A binder for this site has to cover exposed aromatic and aliphatic side chains while accommodating the acidic groups scattered among them and the polar backbone of a neighbouring strand. Burying nonpolar surface is generally favourable, but a charge or backbone group stripped of water needs a new partner. The site belongs to a polymerase nucleotidyl transferase domain-containing protein from Bacteroidota, and the binder is a helical miniprotein of 93 residues.

Target sequence: MSKKEQILQLIKKVVDKNAPDSEVYLYGSQARGNAKKLSDWDLLILLNSANVSFDFETKFMDEFYELELKTGEIFSPLIYSKNDWNSNYSITPLYENIQKEGIRLK

Starting binder sequence: REEFLRLVAEAARDLSFAREFADEFIDFAREHYPDWQEIEAYLRKMGRRHGIAVLIGIAIILRNSDDPILQILGKMAYRVAYGMFMRRERRRQ

The two are predicted to dock like this:
Amino acid sequence: MSKKEQILQLIKKVVDKNAPDSEVYLYGSQARGNAKKLSDWDLLILLNSANVSFDFETKFMDEFYELELKTGEIFSPLIYSKNDWNSNYSITPLYENIQKEGIRLK
Amino acid sequence: REEFLRLVAEAARDLSFAREFADEFIDFAREHYPDWQEIEAYLRKMGRRHGIAVLIGIAIILRNSDDPILQILGKMAYRVAYGMFMRRERRRQ
Repeated sequence: MSKKEQILQLIKKVVDKNAPDSEVYLYGSQARGNAKKLSDWDLLILLNSANVSFDFETKFMDEFYELELKTGEIFSPLIYSKNDWNSNYSITPLYENIQKEGIRLK
Repeated sequence: REEFLRLVAEAARDLSFAREFADEFIDFAREHYPDWQEIEAYLRKMGRRHGIAVLIGIAIILRNSDDPILQILGKMAYRVAYGMFMRRERRRQ
């Protein structure tokens, strides 16, 4: 199993632990295949809940910080309600970029 | 995590210290959007120069705006602030 595949499995494990019904997309340079050393793993995490509290968001960031310590990789999660993302953020260039080049991980 | 959330609550009481820095960040972000790596690097630079509390203030100001692009940038600023906070806490221990 490649290092990239190992990191993707660990990402999915973190997300499954905290939000098993979520959708996860990889975007940015890791998704495009032009990542450099120390490039972030850019992640969009879409929850089925209606809201994302500061507390829940911080818990997710803490889990990814722990994964950073274990792997040496840098993770950049963005966490949204799926409904909020699709209804309120669909007009943003980020939404378009993820629709165009994002890779669904789960 | 609880210590960081207390800093967030404290900053939310009076955001005046961060308003000038939020405006500066918005200007930079508009020039570079959607280059997230450049925008995130700029946030880390601001946090090093002015402190993590400034990044928290920026995050709250932007997440409370009506503009969905600014709201996304606010989430990014919040994440950067947390990462810098956790890195500094490890050095103290």

The binder's fifth helix supplies most of the interface, running from a target loop around Tyr89, past the strand that carries Ile79, to the target helix spanning Phe54 to Leu69. All structures and outcomes here are computed predictions, and none has been measured. Each trial is made from, and compared with, the working design, meaning the best sequence up to that point.

## Trial 1: position 87

Alanine in place of Arg87, set against the starting design, gives a tie in predicted binding. Both side chains only graze the target's Tyr65, which suggests that the long arginine contributes little here. Arg87 stays.

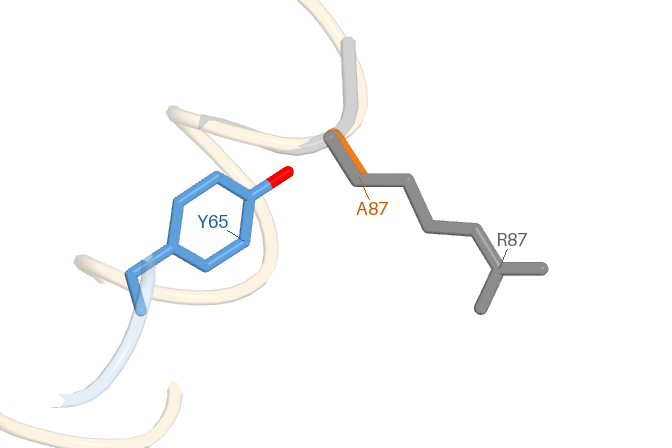
Alanine (orange, new) in place of the binder's Arg87 (gray, old), with the target's Tyr65 in blue. In every panel, a dashed line is a polar contact in that particular model; the text goes by what most predictions agree on, which may be fewer bonds.

## Trial 2: position 68

For aspartate in place of Pro68, the prediction is far worse binding. The proline, early in the fifth helix, rests against the target's Tyr89, Ile91 and Thr92. The variant cannot be placed reliably on the target, so its contacts are unknown, but pressing a carboxylate against this largely nonpolar loop is plausibly costly. Pro68 is kept.

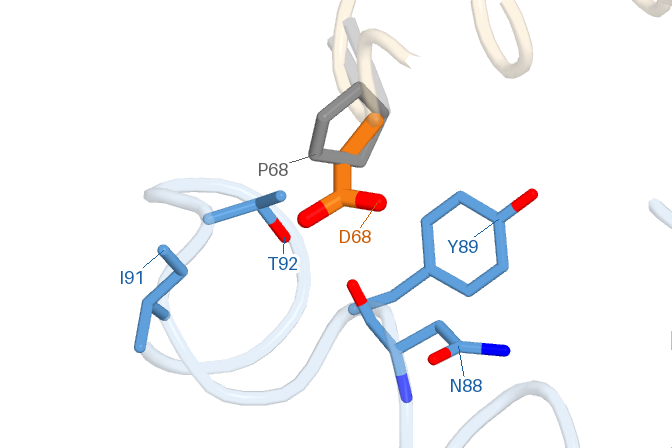
Aspartate in place of Pro68, with target residues Asn88, Tyr89, Ile91 and Thr92.

## Trial 3: position 78

With arginine in place of Tyr78, the binder's modelled hold on the target is about the same. Tyrosine lies against the target's Phe54, Glu57 and Met61 and hydrogen bonds to Thr58, whereas arginine keeps only Phe54.

Shifts elsewhere may offset that loss. The binder's Phe4 reaches target Phe54 and its Trp36 gains target Pro93 and Asn97, although its Arg63 lets go of target Phe54 and Glu57 and its Leu5 leaves target Asp55. The substitution is not adopted.

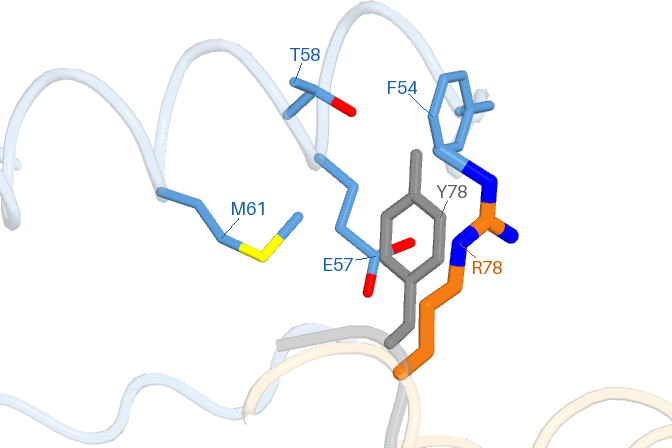
Arginine in place of Tyr78, with target residues Phe54, Glu57, Thr58 and Met61.

## Trial 4: positions 71 and 90

The mutant with tryptophan in place of Gln71 and methionine in place of Arg90 is expected to bind far less avidly than the working design. Gln71 touches and hydrogen bonds to the target's Tyr89, while Arg90, at the other end of the helix, lies on the target's Tyr65 and Leu69. No dependable bound structure emerges for the variant, and the loss cannot be assigned to either substitution. Both are dropped.

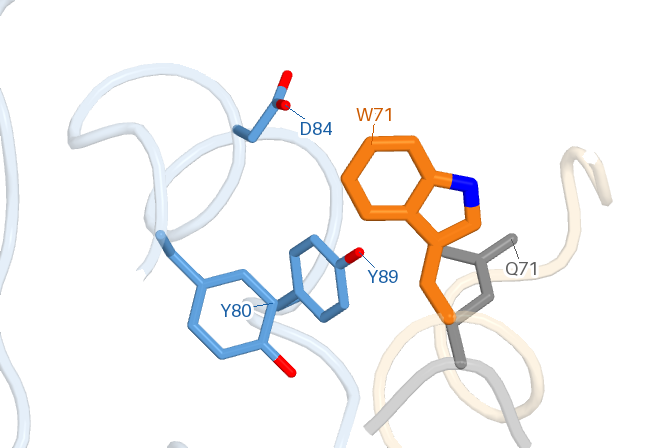
Tryptophan in place of Gln71, with target residues Tyr80, Asp84 and Tyr89.

## Trial 5: positions 71 and 82

Arginine in place of Gln71 with phenylalanine in place of Tyr82, versus the working design: the predicted advantage goes to the variant. Arginine keeps glutamine's packing and hydrogen bond with the target's Tyr89. Phenylalanine covers the target's Thr58, Met61 and Asp62 as tyrosine does, but lacks the hydroxyl that bonds to Asp62.

Nearby, the binder's Arg79 trades hydrogen bonds to the backbone of target Ser76 and Pro77 for one to the Ser76 side chain, and its Trp36 leaves target Leu94. These contacts do not explain the gain or show which substitution supplies it. Both enter the working design.

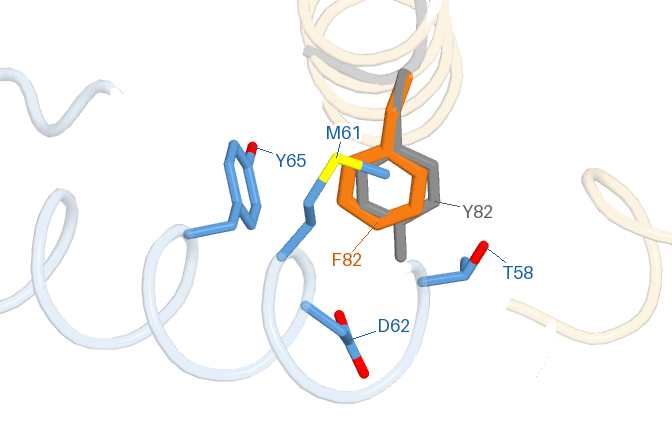
Phenylalanine in place of Tyr82, with target residues Thr58, Met61, Asp62 and Tyr65.

## Trial 6: position 82

Isoleucine in place of Phe82 is predicted to be worse. It still meets the target's Thr58 and Met61 but loses Asp62, which the binder's Met86 picks up. Among other shifts, the binder's Tyr78 loses target Met61 and its Lys75 loses target Leu78. A short, branched side chain probably covers this helix face less well than a flat ring, and Phe82 remains.

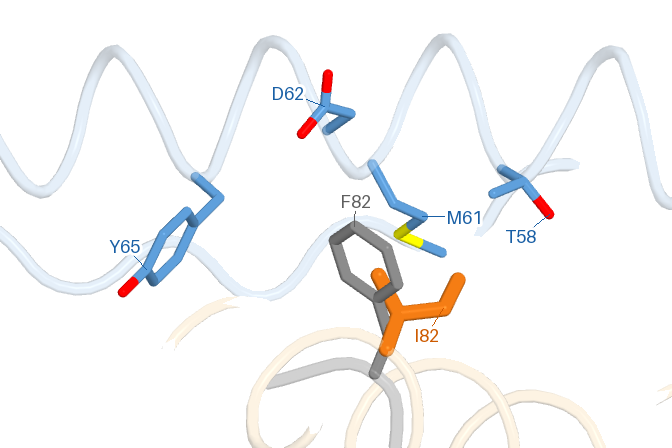
Isoleucine in place of Phe82, with target residues Thr58, Met61, Asp62 and Tyr65.

## Trial 7: position 75

With phenylalanine in place of Lys75, the computed hold on the target is weaker. Lysine forms a salt bridge with the target's Glu57, donates a hydrogen bond to the backbone of Ile79, and lies along Leu78 and Tyr80. The ring touches target Glu57, Pro77 and Leu78 but can make neither polar interaction, so it likely covers polar groups without satisfying them. Lys75 is retained.

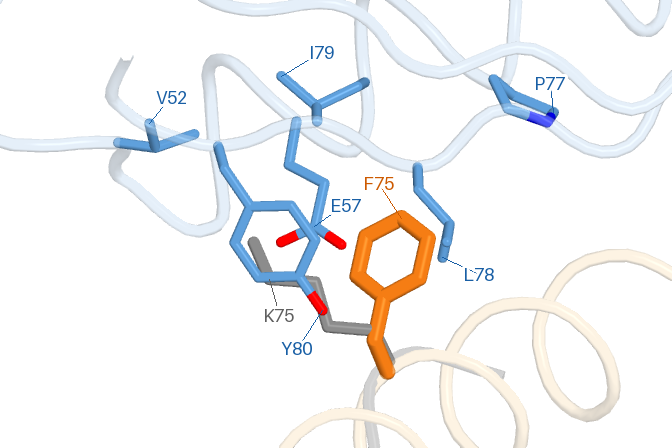
Phenylalanine in place of Lys75, with target residues including Glu57, Pro77, Leu78, Ile79 and Tyr80.

## Trial 8: position 1

The mutant with methionine in place of Arg1 is predicted to bind far more avidly than the working design. Both residues lie against the target's Thr58 and Lys59, and methionine gives up a salt bridge with Asp55.

An exposed salt bridge at a chain end is often worth little, and a neutral, flexible side chain may sit more comfortably beside the target's positive Lys59. The contacts alone, however, do not account for so large a gain. Met1 is carried forward.

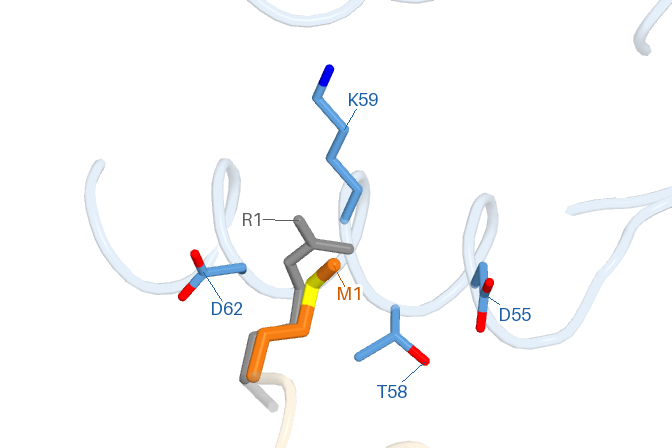
Methionine in place of Arg1, with target residues Asp55, Thr58, Lys59 and Asp62.

## Trial 9: positions 5 and 82

Phenylalanine in place of Leu5 with arginine in place of Phe82 roughly ties the working design in computed binding. Leucine touches the target's Phe54, Asp55 and Thr58, while the new ring keeps only Thr58, and the binder's Met1 loses its contacts. Arg82 stays on target Thr58 and Met61 and adds a salt bridge with Asp62. A gain at one site may cancel a loss at the other, or both may be nearly neutral. Neither substitution is kept.

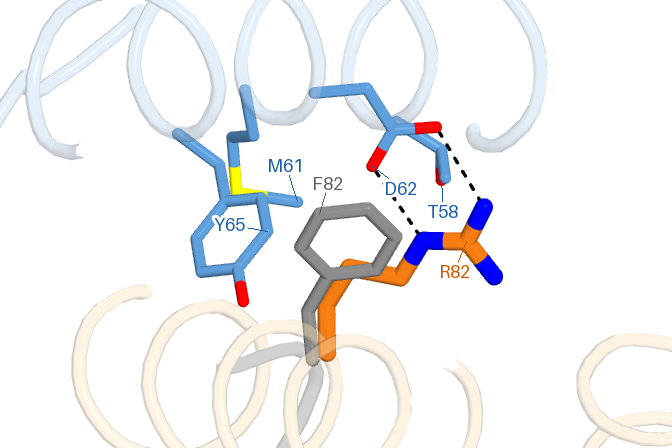
Arginine in place of Phe82, with target residues Thr58, Met61, Asp62 and Tyr65.

## Trial 10: position 36

For tyrosine in place of Trp36, the prediction is better binding. In the working design this tryptophan, on the third helix, has no stable contact with the target, and tyrosine only brushes the target's Leu94. So faint a contact does not explain the improvement, which might instead reflect how the smaller ring fits within the binder. Tyr36 joins the working design.

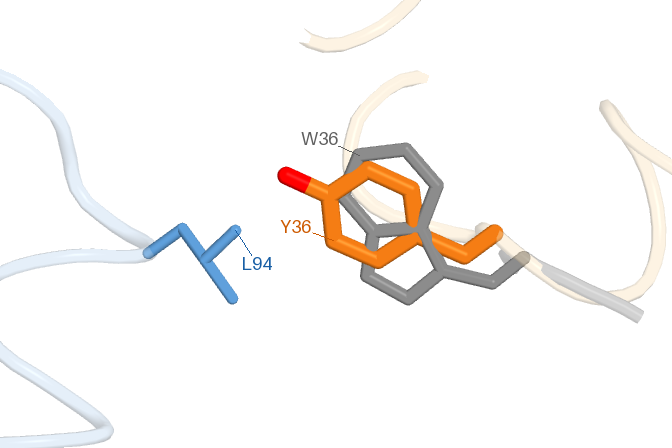
Tyrosine in place of Trp36, with the target's Leu94.

## Trial 11: positions 75 and 78

With arginine in place of Lys75 and phenylalanine in place of Tyr78, the binder's predicted grip is weaker. Arginine preserves the contacts with the target's Tyr80 and Ile79 backbone, but loses Leu78 and, despite its charge, the salt bridge with Glu57. Phenylalanine preserves the ring's packing but cannot hydrogen bond to target Thr58, which the binder's Phe4 now touches. Each conservative substitution thus removes a polar interaction, and either could be responsible. Both are set aside.

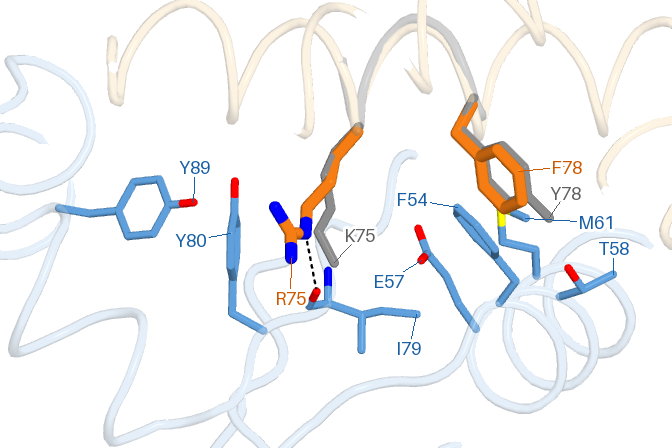
Arginine in place of Lys75 and phenylalanine in place of Tyr78, with target residues including Phe54, Glu57, Thr58, Met61, Ile79 and Tyr80.

## Trial 12: position 78

The mutant with glycine in place of Tyr78 is expected to bind less avidly than the working design. Without a side chain, the position hardly reaches the target's Phe54 and Met61, and it loses Glu57 and the hydrogen bond to Thr58. The binder's Leu5 also slips off target Phe54. Since arginine is tolerated here, the likely cost is lost bulk, perhaps compounded by glycine's tendency to loosen a helix. Tyr78 stays.

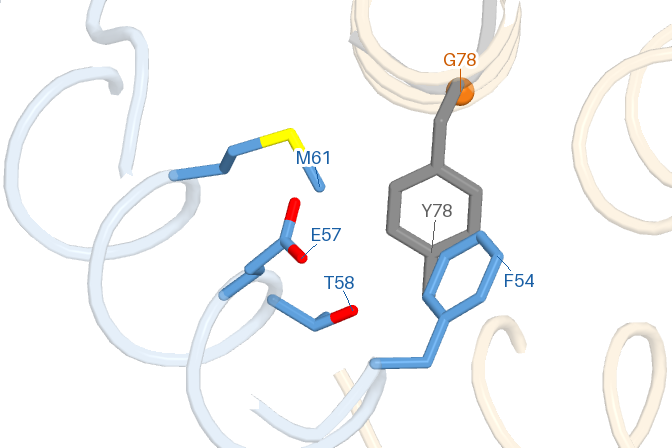
Glycine in place of Tyr78, with target residues Phe54, Glu57, Thr58 and Met61.

## Trial 13: position 75

Isoleucine in place of Lys75, versus the working design: a large predicted advantage to the working design. Isoleucine touches only the target's Tyr80, giving up Leu78, the Glu57 salt bridge and the bond to the Ile79 backbone. The binder's Ile69 also loses target Pro93. Phenylalanine, arginine and isoleucine all fail to reproduce the salt bridge, which suggests that lysine has a particularly suitable reach and charged tip. It remains in place.

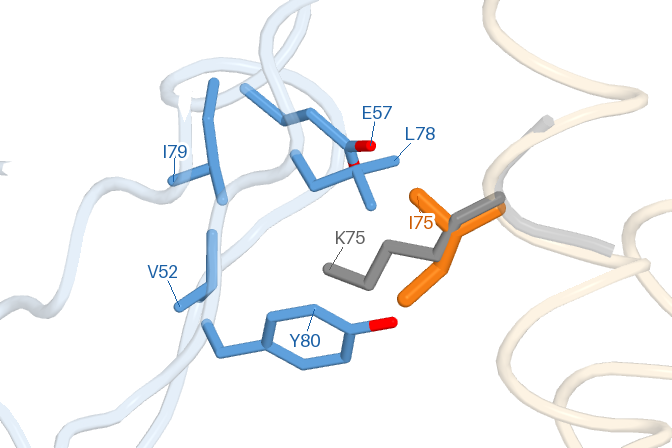
Isoleucine in place of Lys75, with target residues Val52, Glu57, Leu78, Ile79 and Tyr80.

## Trial 14: position 71

Threonine in place of Arg71 is computed to be worse. It still hydrogen bonds to the target's Tyr89 but no longer lies against it, and farther away the binder's Leu5 and Val8 lose target Phe54. Threonine is probably too short to cover the tyrosine as arginine does. Arg71 is kept.

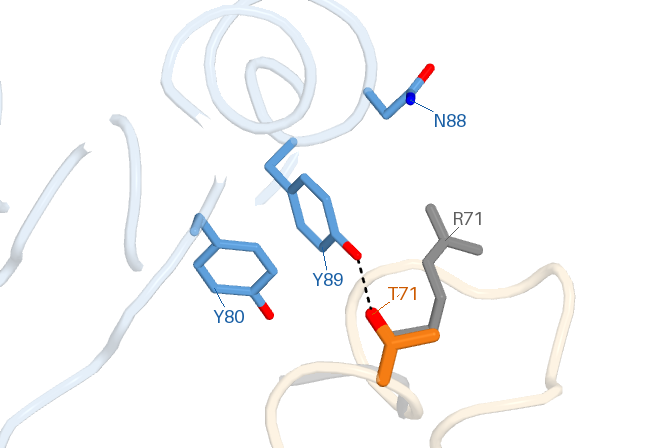
Threonine in place of Arg71, with target residues Tyr80, Asn88 and Tyr89.

## Trial 15: position 87

With tryptophan in place of Arg87, the modelled hold is essentially unchanged. In the current working design, Arg87 forms a salt bridge with the target's Glu68. Tryptophan forfeits this and only skims target Tyr65, while the binder's Arg90 settles against that same ring. Together with the alanine result, this suggests a tolerant position at the edge of the interface. The arginine stays.

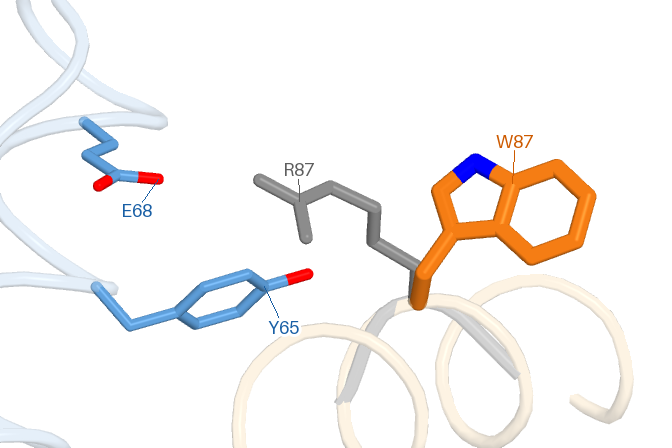
Tryptophan in place of Arg87, with target residues Tyr65 and Glu68.

## Trial 16: position 5

The mutant with methionine in place of Leu5 is predicted to bind much as the working design does. Methionine keeps the contacts with the target's Phe54 and Thr58 and loses the one with Asp55. These similarly sized nonpolar side chains appear to do much the same job, and Leu5 is retained.

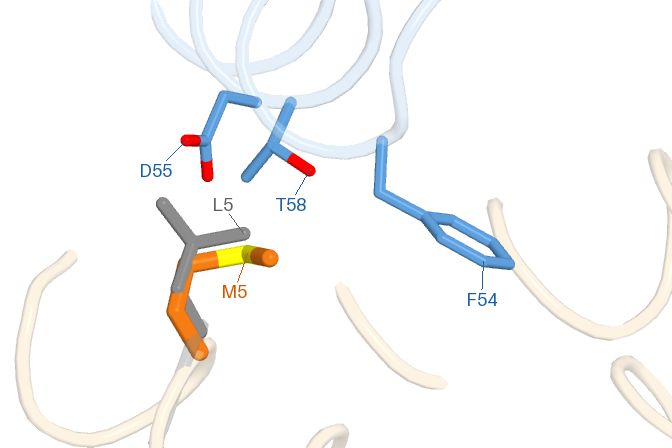
Methionine in place of Leu5, with target residues Phe54, Asp55 and Thr58.

## Trial 17: position 71

Glutamine in place of Arg71 leaves the predicted advantage with the working design. Both residues touch and hydrogen bond to the target's Tyr89, so the contacts do not explain the difference, though arginine's flat, charged end may suit the aromatic ring better. Because this restores the starting residue on its own, it supports a share for Arg71 in the gain of trial 5, while leaving the share of Phe82 unknown. Arg71 remains.

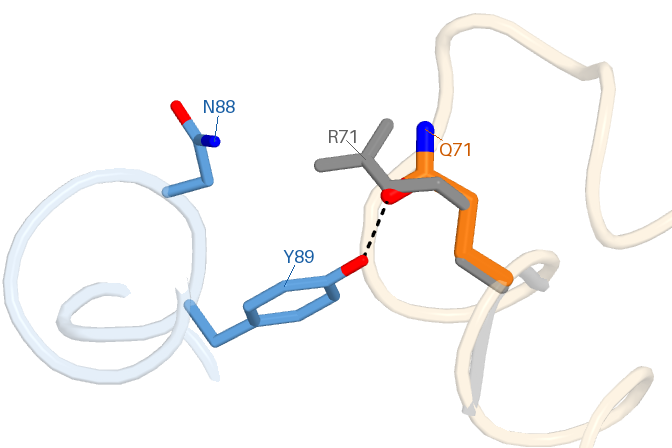
Glutamine in place of Arg71, with target residues Asn88 and Tyr89.

## Trial 18: position 82

For leucine in place of Phe82, the prediction is worse binding. Like isoleucine, it reaches the target's Thr58 and Met61 but misses Asp62. The binder's Arg79 also moves its hydrogen bond from target Ser76 to the Pro77 backbone. Leucine is well suited to helices, so insufficient reach is a likelier shared explanation than helix strain. Phe82 is kept.

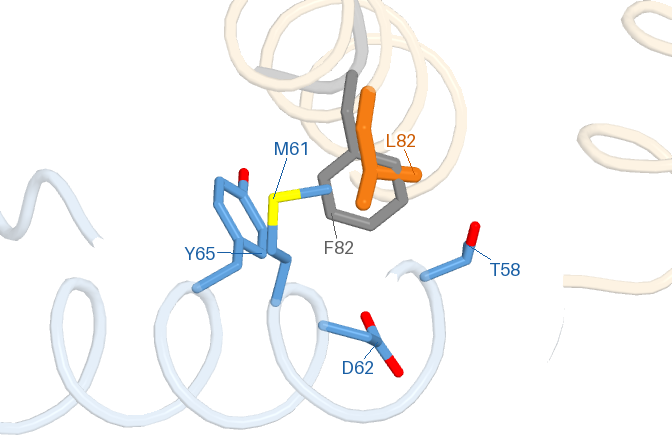
Leucine in place of Phe82, with target residues Thr58, Met61, Asp62 and Tyr65.

## Trial 19: positions 1 and 78

With arginine in place of Met1 and phenylalanine in place of Tyr78, the computed hold is far weaker. Arginine keeps methionine's packing and adds a salt bridge with the target's Asp55, plus hydrogen bonds to that residue's backbone and to Thr58. Phenylalanine touches target Thr58 without bonding to it, and the binder's Lys75 loses target Leu78.

The result agrees with the preference for methionine in trial 8, although phenylalanine at 78 is never tested alone and may also contribute. Extra polar contacts evidently do not guarantee a better prediction. Neither substitution is adopted.

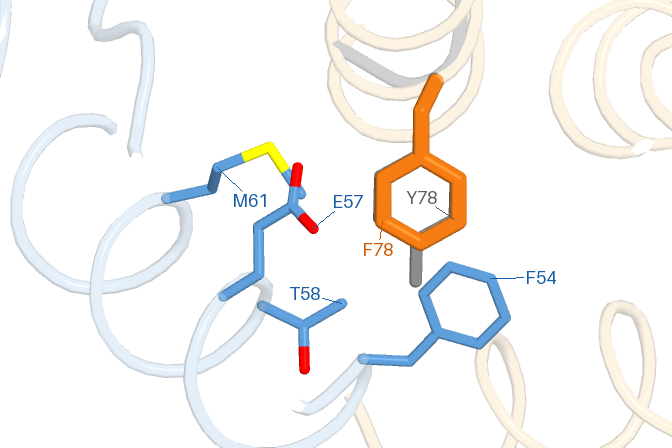
Phenylalanine in place of Tyr78, with target residues Phe54, Glu57, Thr58 and Met61.

## The resulting design and the target's preferences

The best design of the series is the one established in trial 10. It differs from the start by Met1, Tyr36, Arg71 and Phe82, is predicted to bind far better, and has a confidently modelled interface.

Final binder sequence: MEEFLRLVAEAARDLSFAREFADEFIDFAREHYPDYQEIEAYLRKMGRRHGIAVLIGIAIILRNSDDPILRILGKMAYRVAFGMFMRRERRRQ

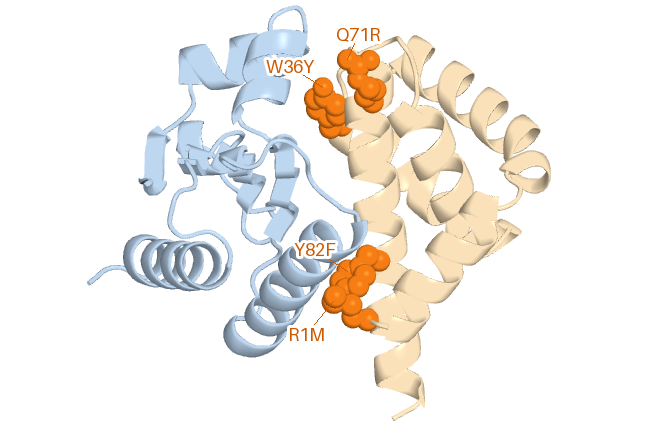
The whole final complex, with the target in pale blue, the binder in pale orange and the side chains that differ from the start as orange spheres.

The predictions favor a fifth helix that combines broad packing with a well-placed charge. Binder position 75 is best served by lysine, which links the target's Glu57 to the Ile79 backbone. Position 78 appears to need a large side chain, with tyrosine and arginine comparable. Position 82 favors enough reach to span the target's Thr58, Met61 and Asp62, as phenylalanine does, and arginine may also serve, though it is seen only in a paired substitution. Against the target's Tyr89 loop, the preferred residues are proline at 68 and arginine at 71. The binder's Ile69, Ile72 and Arg79 also sit in the interface, but their alternatives are untested.

Outside that helix, the predictions favor methionine over arginine at position 1 and, for unclear reasons, tyrosine over tryptophan at 36, while leucine and methionine serve about equally at 5. Peripheral position 87 accepts very different side chains. The choices they argue against are aspartate at 68, glutamine or threonine at 71, a nonpolar residue at 75, glycine at 78, and leucine or isoleucine at 82.